# Shaping a minibinder against a MoaD/ThiS family protein

Our target was a MoaD/ThiS family protein from Bacteroidota, one of a family of small sulfur carriers with a ubiquitin-like fold.

Its sequence: MELTIKYFGMLAEVTKCGEEKLDCAAKTIEELLDFLFVKYPDLKGKEFKVAQGQEFVSLEAPLAETELVLLPPFSGG

The starting binder, 78 residues long: DSSELARRAIRLFSIIEKFLKERGADIFVLVELKEDGVVEISAVPKSPEVSEAYVNRIAQELVELLRKNGFPVEYIPQ

Modelled complex:
């Protein structure tokens, strides 16, 4: 399965790209993040939210879309 | 609700990323989405050589763009 992942803010500085395509066998968000943490070790130390299909998703959520977005955390609120 | 917040956040960050990329801007933008829907924006230089005046000028242009796109924005200058 080919995924497009978008990174915003300081996350893009860690990955050195704002967008990339991955061919990945992960079935959940958590499995995908585990793969990304191997690829980008400095990403493990960052807080972020994951959005899929225009919704924030939990780590247990299945990968259901071909595009994912990693957003820096929102402070406040 | 949570879906509306995600949609706003994705749209917001997409506009910010496009703006920064198009200008090659040497800033990081920090975003806070407040419960009342207001977007709080601050900016920091990517390196110490980047002047405060430059950071504030670019951030103000971004704030204006975001306001034109329907976001109520408060800017927190350095």
């Amino acid at each position: 399965m080919e995924l497009t992942i978008k990174y915003f803010g300081m996350l893009a500085e860690v990955t050195k790209c704002g967008e990339e395509k991955l061919d990945c066998a992960a079935k959940t968000i958590e499995e995908l993040l585990d793969f990304l943490f191997v690829k980008y070790p400095d990403l493990k130390g960052k807080e972020f939210k994951v959005a899929q299909g225009q919704e924030f998703v939990s780590l247990e959520a299945p990968l259901a879309e071909t595009e994912l977005v990693l957003l820096p955390p929102f402070s406040g609120g | 609700d949570s879906s509306e917040l995600a949609r706003r956040a994705i749209r917001l960050f997409s506009i910010i990323e496009k703006f920064l990329k198009e200008r090659g801007a040497d800033i990081f933008v920090l975003v806070e989405l407040k419960e009342d829907g207001v977007v709080e924006i601050s900016a920091v230089p990517k390196s110490p050589e980047v002047s405060e005046a430059y950071v504030n000028r670019i951030a103000q242009e971004l704030v204006e763009l975001l306001r034109k796109n329907g976001f109520p924005v408060e800017y927190i200058p350095q």

The site on the target included strand residues Tyr7, Phe8, Ala51, Val69 and Leu71, with Gly9 and the helical Met10 and Glu13 nearby. It also took in a loop from Gln54 to Phe56 and the tail from Pro72 to Gly77. The binder faced it mainly with its first helix and first strand.

Every structure and binding outcome here was computed from modelled interfaces, and none was measured. Each trial made a few swaps in the binder and was compared with the running best, initially the starting design.

## The first helix and its neighbouring strand

Trial 1 changed serine 2 to asparagine and alanine 9 to arginine, and predicted binding was weaker. In the first helix, Ser2 had grazed the target's Phe56, and Ala9 had rested against its Phe74. The variant could not be placed reliably, but a long, charged arginine may fit poorly where a methyl group met an aromatic ring.

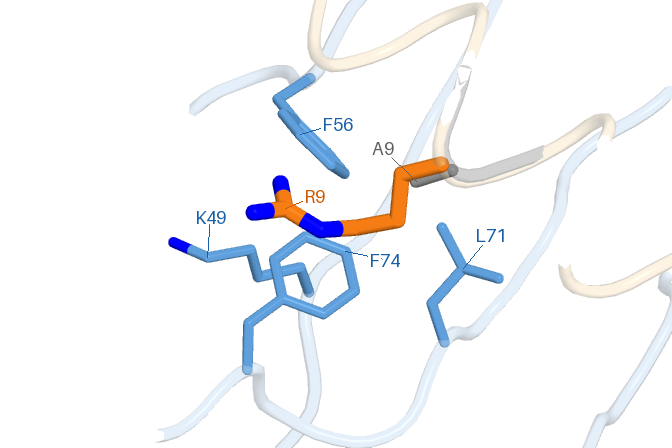
Alanine 9 to arginine, overlaid on the earlier pose near the target's Phe56, Leu71 and Phe74, with the old side chain gray, the new one orange and target residues blue. These views use one predicted model apiece and draw its polar contacts as dashes; a bond that most other predictions lack is treated as absent in the text.

In trial 2, serine 3, glutamate 32 and lysine 46 all went to tyrosine, and predicted affinity decreased. Ser3 had hydrogen-bonded to the target's Glu55, Glu32 to its Ser75 and Gly76 backbone, and Lys46 had formed a salt bridge with its Glu13. With no dependable pose, we can only suspect that bulky rings replaced these polar links poorly.

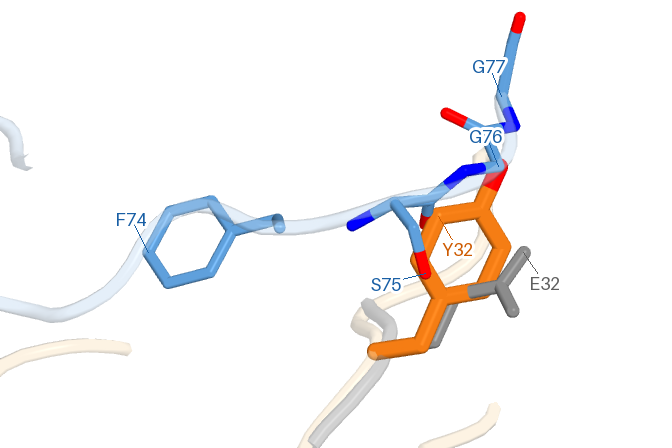
Glutamate 32 to tyrosine, overlaid on the earlier pose beside the target's Phe74 through Gly77.

Trial 3 took phenylalanine 13 to tryptophan and glutamate 32 to proline, leaving predicted binding about the same. The binder's Phe13 had nestled among the target's Phe8, Leu71, Pro72 and Phe74. The larger ring gained Gly9 but lost Phe74, while the binder's Ile10 reached Leu71. Pro32 gave up glutamate's hydrogen bonds, so either those mattered little or the changes offset each other.

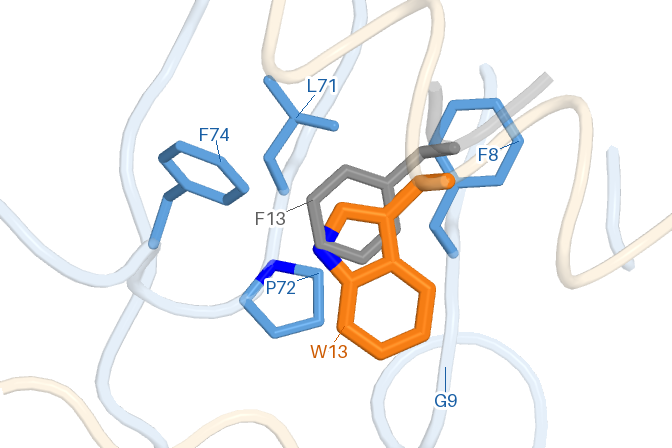
Phenylalanine 13 to tryptophan among the target's Phe8, Gly9, Leu71, Pro72 and Phe74.

Predicted affinity also held steady in trial 4, with arginine 7 to lysine, leucine 30 to phenylalanine and glutamate 32 to tyrosine. Lys7 lay against the target's Gln54 as arginine had, and Phe30 lost leucine's faint touch on Met10. Tyr32 traded hydrogen bonds for packing against Ser75 and Gly76, suggesting that this swap alone did not explain trial 2.

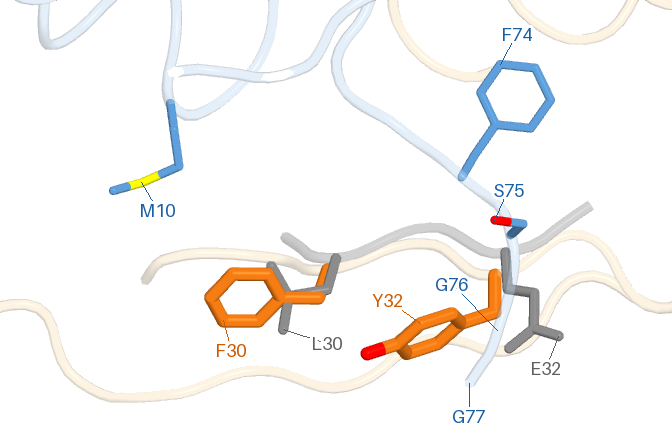
Glutamate 32 to tyrosine and leucine 30 to phenylalanine, with the target's Met10 and Phe74 through Gly77.

## Around the target's Phe56 and Phe8

Trial 5 combined serine 2 to alanine, alanine 6 to proline and lysine 46 to arginine, and was predicted to bind worse. Ala6 had sat against the target's Glu55 and Phe56. The new arrangement was uncertain. Arginine kept the charge needed for the salt bridge, so proline, which disrupts helical hydrogen bonding, was the likelier culprit.

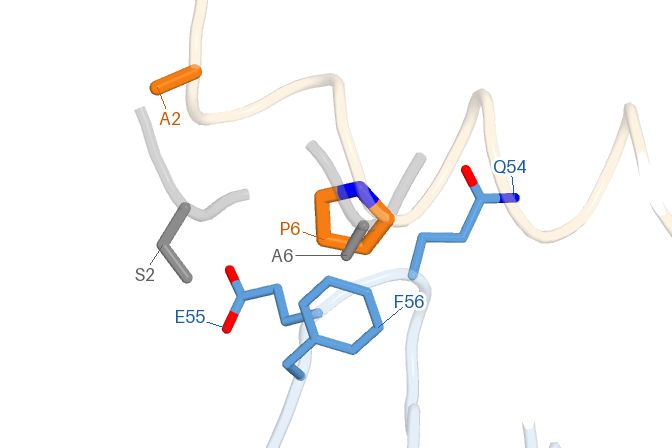
Alanine 6 to proline and serine 2 to alanine, near the target's Gln54, Glu55 and Phe56.

Trial 6 brought leucine 5 to tryptophan, isoleucine 10 to tyrosine and phenylalanine 13 to tyrosine. Predicted binding was again weaker. Leu5 had leaned on the target's Phe56, Ile10 on its Gln54, and Phe13 on its hydrophobic patch. No trustworthy pose emerged; the larger side chains may have crowded the helix face or buried an unpaired hydroxyl.

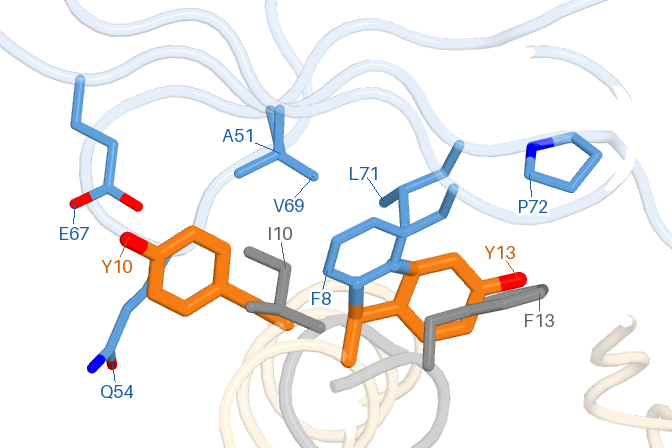
Phenylalanine 13 and isoleucine 10 to tyrosine, near the target's Phe8, Gln54, Val69, Leu71 and Pro72.

With leucine 5 to alanine and alanine 6 to glutamate, trial 7 saw predicted affinity decrease. Both original residues had touched the target's Phe56. The docking was unresolved, but shortening Leu5 plausibly removed packing, while Glu6 risked repulsion from the target's Glu55.

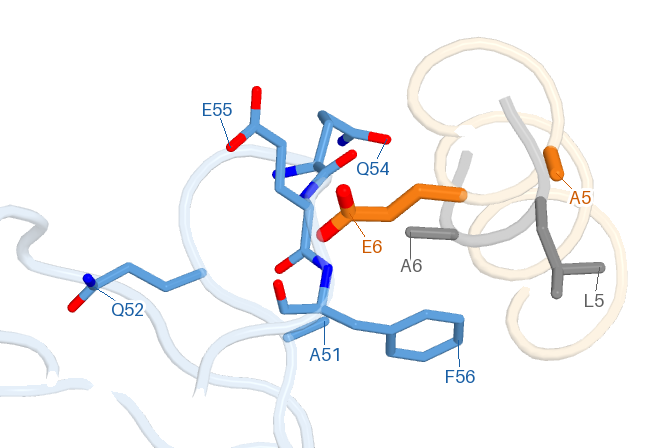
Alanine 6 to glutamate and leucine 5 to alanine, overlaid on the earlier pose by the target's Gln54, Glu55 and Phe56.

Trial 8 changed alanine 6 to isoleucine, glutamate 17 to aspartate and valine 31 to proline. Predicted binding was stronger, making this the running best. Ile6 kept alanine's partners and also reached the target's Ala51 and Gln54, apparently filling spare room. The shorter Asp17 exchanged packing on Phe8 for a hydrogen bond to the Gly9 backbone, while Pro31 only brushed the tail. The binder's Leu5 shifted from Phe56 to Phe74, and its Ile10 from Gln54 to Phe8. No single swap could claim the gain.

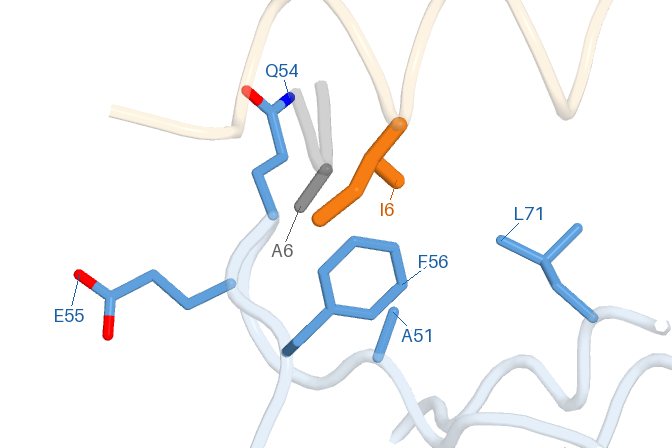
Alanine 6 to isoleucine beside the target's Ala51, Gln54, Glu55, Phe56 and Leu71.

Trial 9, aspartate 17 to isoleucine with leucine 30 to methionine, was predicted to bind far worse. Leu30 had only skimmed the target's Met10, whereas Asp17 had bonded to its Gly9. The variant's placement was doubtful, but isoleucine's side chain cannot hydrogen-bond, which may account for the loss.

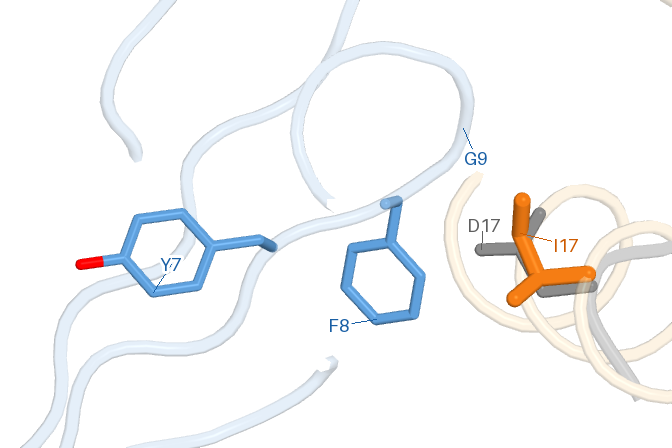
Aspartate 17 to isoleucine, overlaid on the earlier pose near the target's Tyr7, Phe8 and Gly9.

## Along the target's tail

In trial 10, leucine 30 went to glutamine, glutamate 32 to lysine and lysine 34 to tyrosine. Predicted affinity increased, and this became the running best. Gln30's amide bonded to the target's Pro73 backbone. Position 32 moved from Ser75 to Gly76, where Tyr34 also settled, although Lys34 had made no lasting contact. The binder's Leu33 gained a backbone hydrogen bond with Gly76, and its Ser3 bonded to the Gln54 backbone. Glycine leaves the main chain exposed, which probably suited both a flat ring and strand-like pairing.

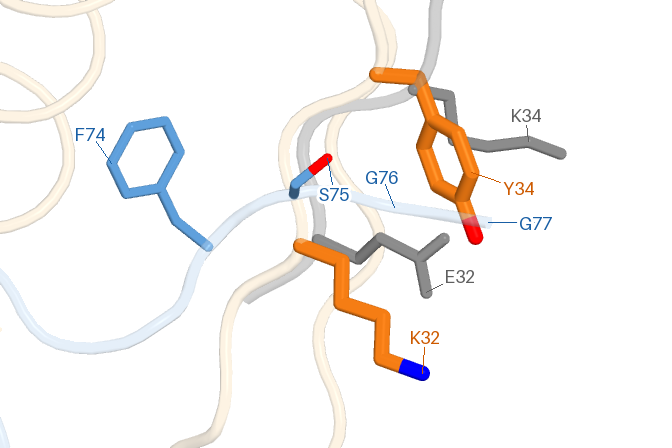
Glutamate 32 to lysine and lysine 34 to tyrosine along the target's Phe74 through Gly77.

## The binder's N-terminus and outlying positions

Trial 11 swapped aspartate 1 to asparagine and leucine 5 to methionine. It was predicted to bind better and became the running best. Position 1 stayed clear of the target, and Met5 touched the target's Phe74 more lightly than leucine had. The contacts did not explain the gain.

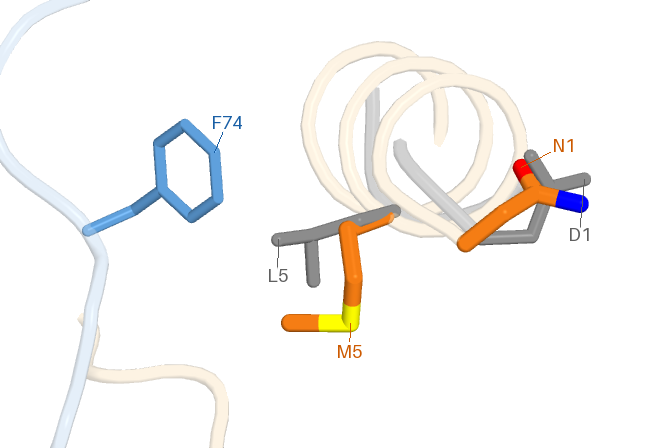
Leucine 5 to methionine and aspartate 1 to asparagine, with the target's Phe74.

Valine 38 to serine and leucine 65 to valine made up trial 12, whose stronger predicted binding made it the running best. These positions, in the second strand and second helix, had no regular target contact before or after, and the binder's Ile6 actually lost touch with the target's Gln54. Any benefit was presumably indirect.

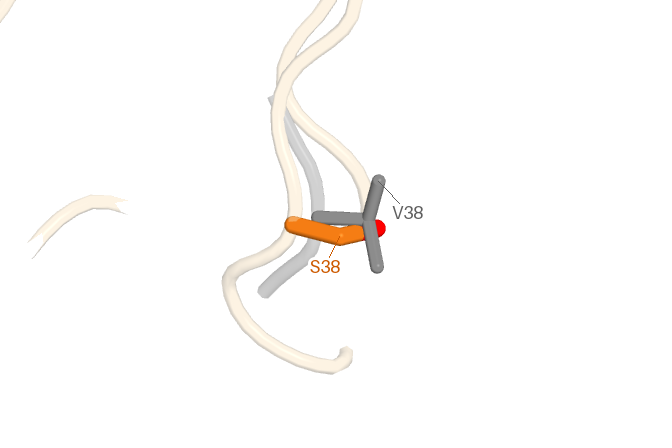
Valine 38 to serine, with no target residue close enough to draw.

## Across the helix, strand and loops

Trial 13 returned isoleucine 6 to alanine and tyrosine 34 to lysine, and predicted affinity decreased sharply. Ala6 still met the target's Glu55 and Phe56, but Lys34 let go of Gly76. The binder's Ser3 lost its hydrogen bond, and its Ile10 left Phe8 and Val69. New packing by Met5 and Asp17 evidently did not compensate, though either swap could have driven the loss.

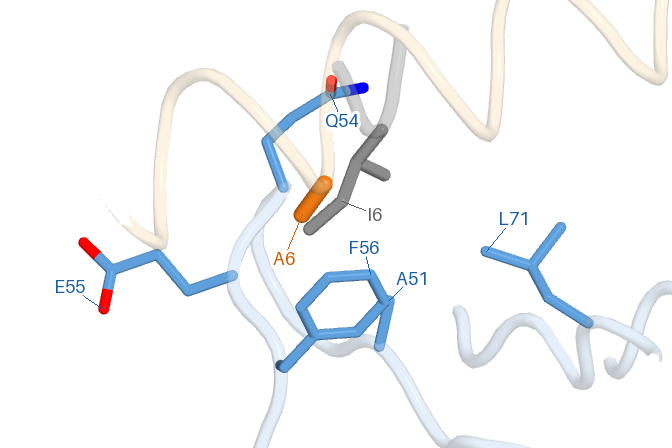
Isoleucine 6 to alanine beside the target's Ala51, Gln54, Glu55, Phe56 and Leu71.

Trial 14 took aspartate 17 to arginine, leucine 33 to isoleucine and lysine 46 to leucine. Predicted binding was far weaker. Arg17 abandoned the target's Gly9, bonding to its Tyr7 backbone and lying against Phe8 and Gly18. Ile33 still packed against Phe74, but its backbone pairing moved from Phe74 and Gly76 to Ser75. Leu46 could not keep the salt bridge with Glu13. Any of these disruptions might have contributed.

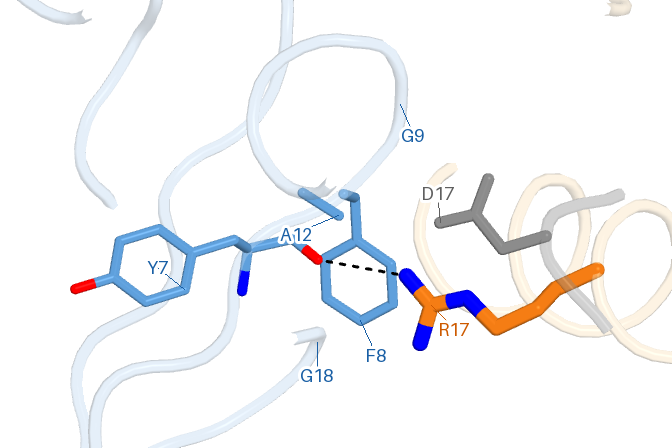
Aspartate 17 to arginine near the target's Tyr7, Phe8, Gly9 and Gly18.

Trial 15, with phenylalanine 28 to aspartate, tyrosine 34 to lysine and glutamate 40 to aspartate, was also predicted to bind far worse. Phe28 had covered the target's Met10 and Glu13; aspartate instead put a negative charge next to Glu13, a likely repulsion. Binder residues 32, 33 and 34 all lost their hold on Gly76, and Phe13 slipped off Gly9. Position 40 stayed out of contact.

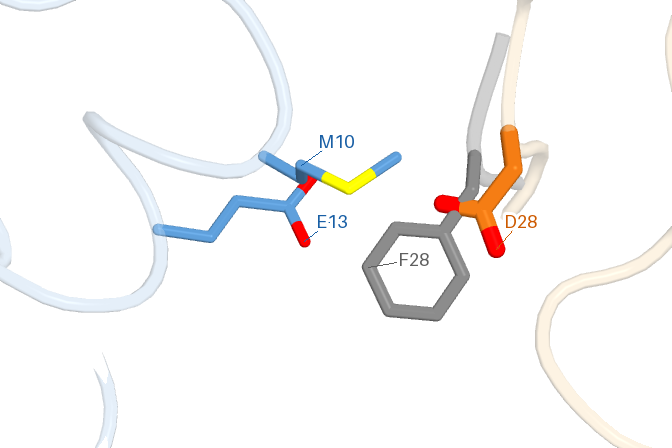
Phenylalanine 28 to aspartate facing the target's Met10 and Glu13.

In trial 16, alanine 25 and tyrosine 75 both went to arginine, and predicted affinity decreased. Sitting in a loop and the third strand, neither position engaged the target in either version, so the contacts offered no explanation.

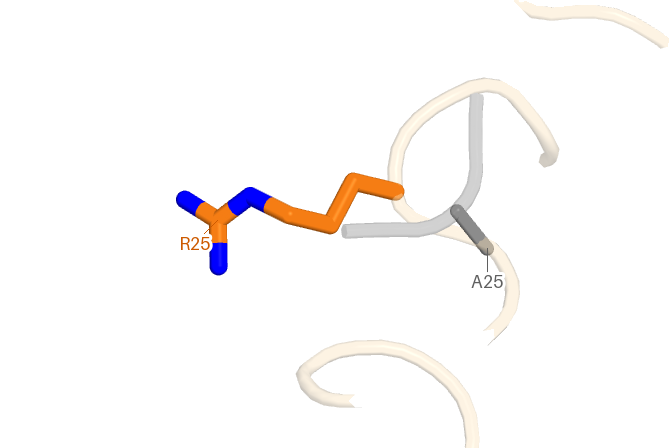
Alanine 25 to arginine, with no target residue within drawing range.

Trial 17 changed serine 3 to tyrosine, isoleucine 6 to glutamine and glutamine 30 to methionine, giving far weaker predicted binding. Ser3 and Gln30 had bonded to the target's backbone at Gln54 and Pro73, while Ile6 had packed against Glu55 and Phe56. No convincing pose was found, but the swaps plausibly broke those bonds and made a hydrophobic contact polar.

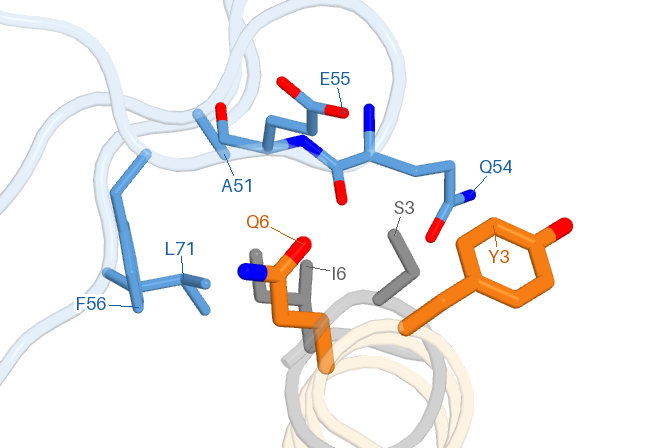
Isoleucine 6 to glutamine and serine 3 to tyrosine, overlaid on the earlier pose near the target's Gln54, Glu55 and Phe56.

## The whole interface

The overall best was the design from trial 12, which also carried the swaps from trials 8, 10 and 11. It was predicted to bind far better than the start, with a confidently modelled interface.

Its sequence: NSSEMIRRAIRLFSIIDKFLKERGADIFVQPKLYEDGSVEISAVPKSPEVSEAYVNRIAQELVEVLRKNGFPVEYIPQ

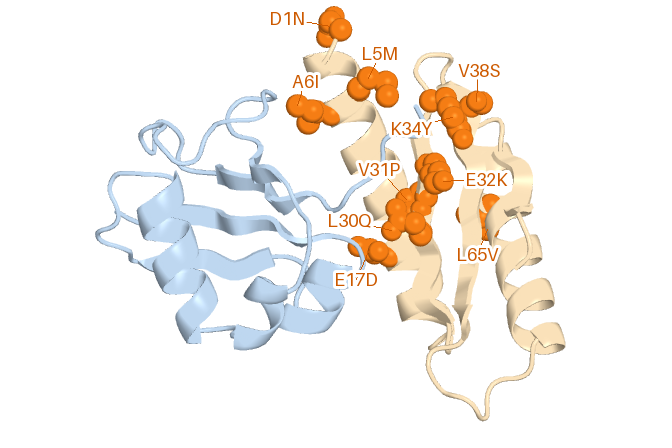
The whole final complex, with the target pale blue, the binder pale orange and side chains that differ from the start as orange spheres.

So what did this target want? Because swaps came in groups, the lessons for individual positions remain inferences. The predictions favored a hydrophobic helix face: isoleucine at binder position 6 against the target's Glu55 and Phe56, a small alanine at 9 against Phe74, isoleucine at 10 over Phe8, Val69 and Leu71, and phenylalanine at 13 between Phe8 and Phe74.

Around that core, they favored polar side chains that reached the target's backbone: the binder's Ser3 to Gln54, Asp17 to Gly9 and Gln30 to Pro73. The target's tail was best held by Leu33 pairing with its main chain and Tyr34 lying on Gly76, while position 32 accepted varied side chains. Near the target's Glu13, the preferred partners were an aromatic Phe28 and a positive Lys46.

The predictions argued against proline or polar side chains at binder position 6, bulk at 3 and 9, isoleucine or arginine at 17, giving up Tyr34, and negative charge facing the target's Glu13 or Glu55.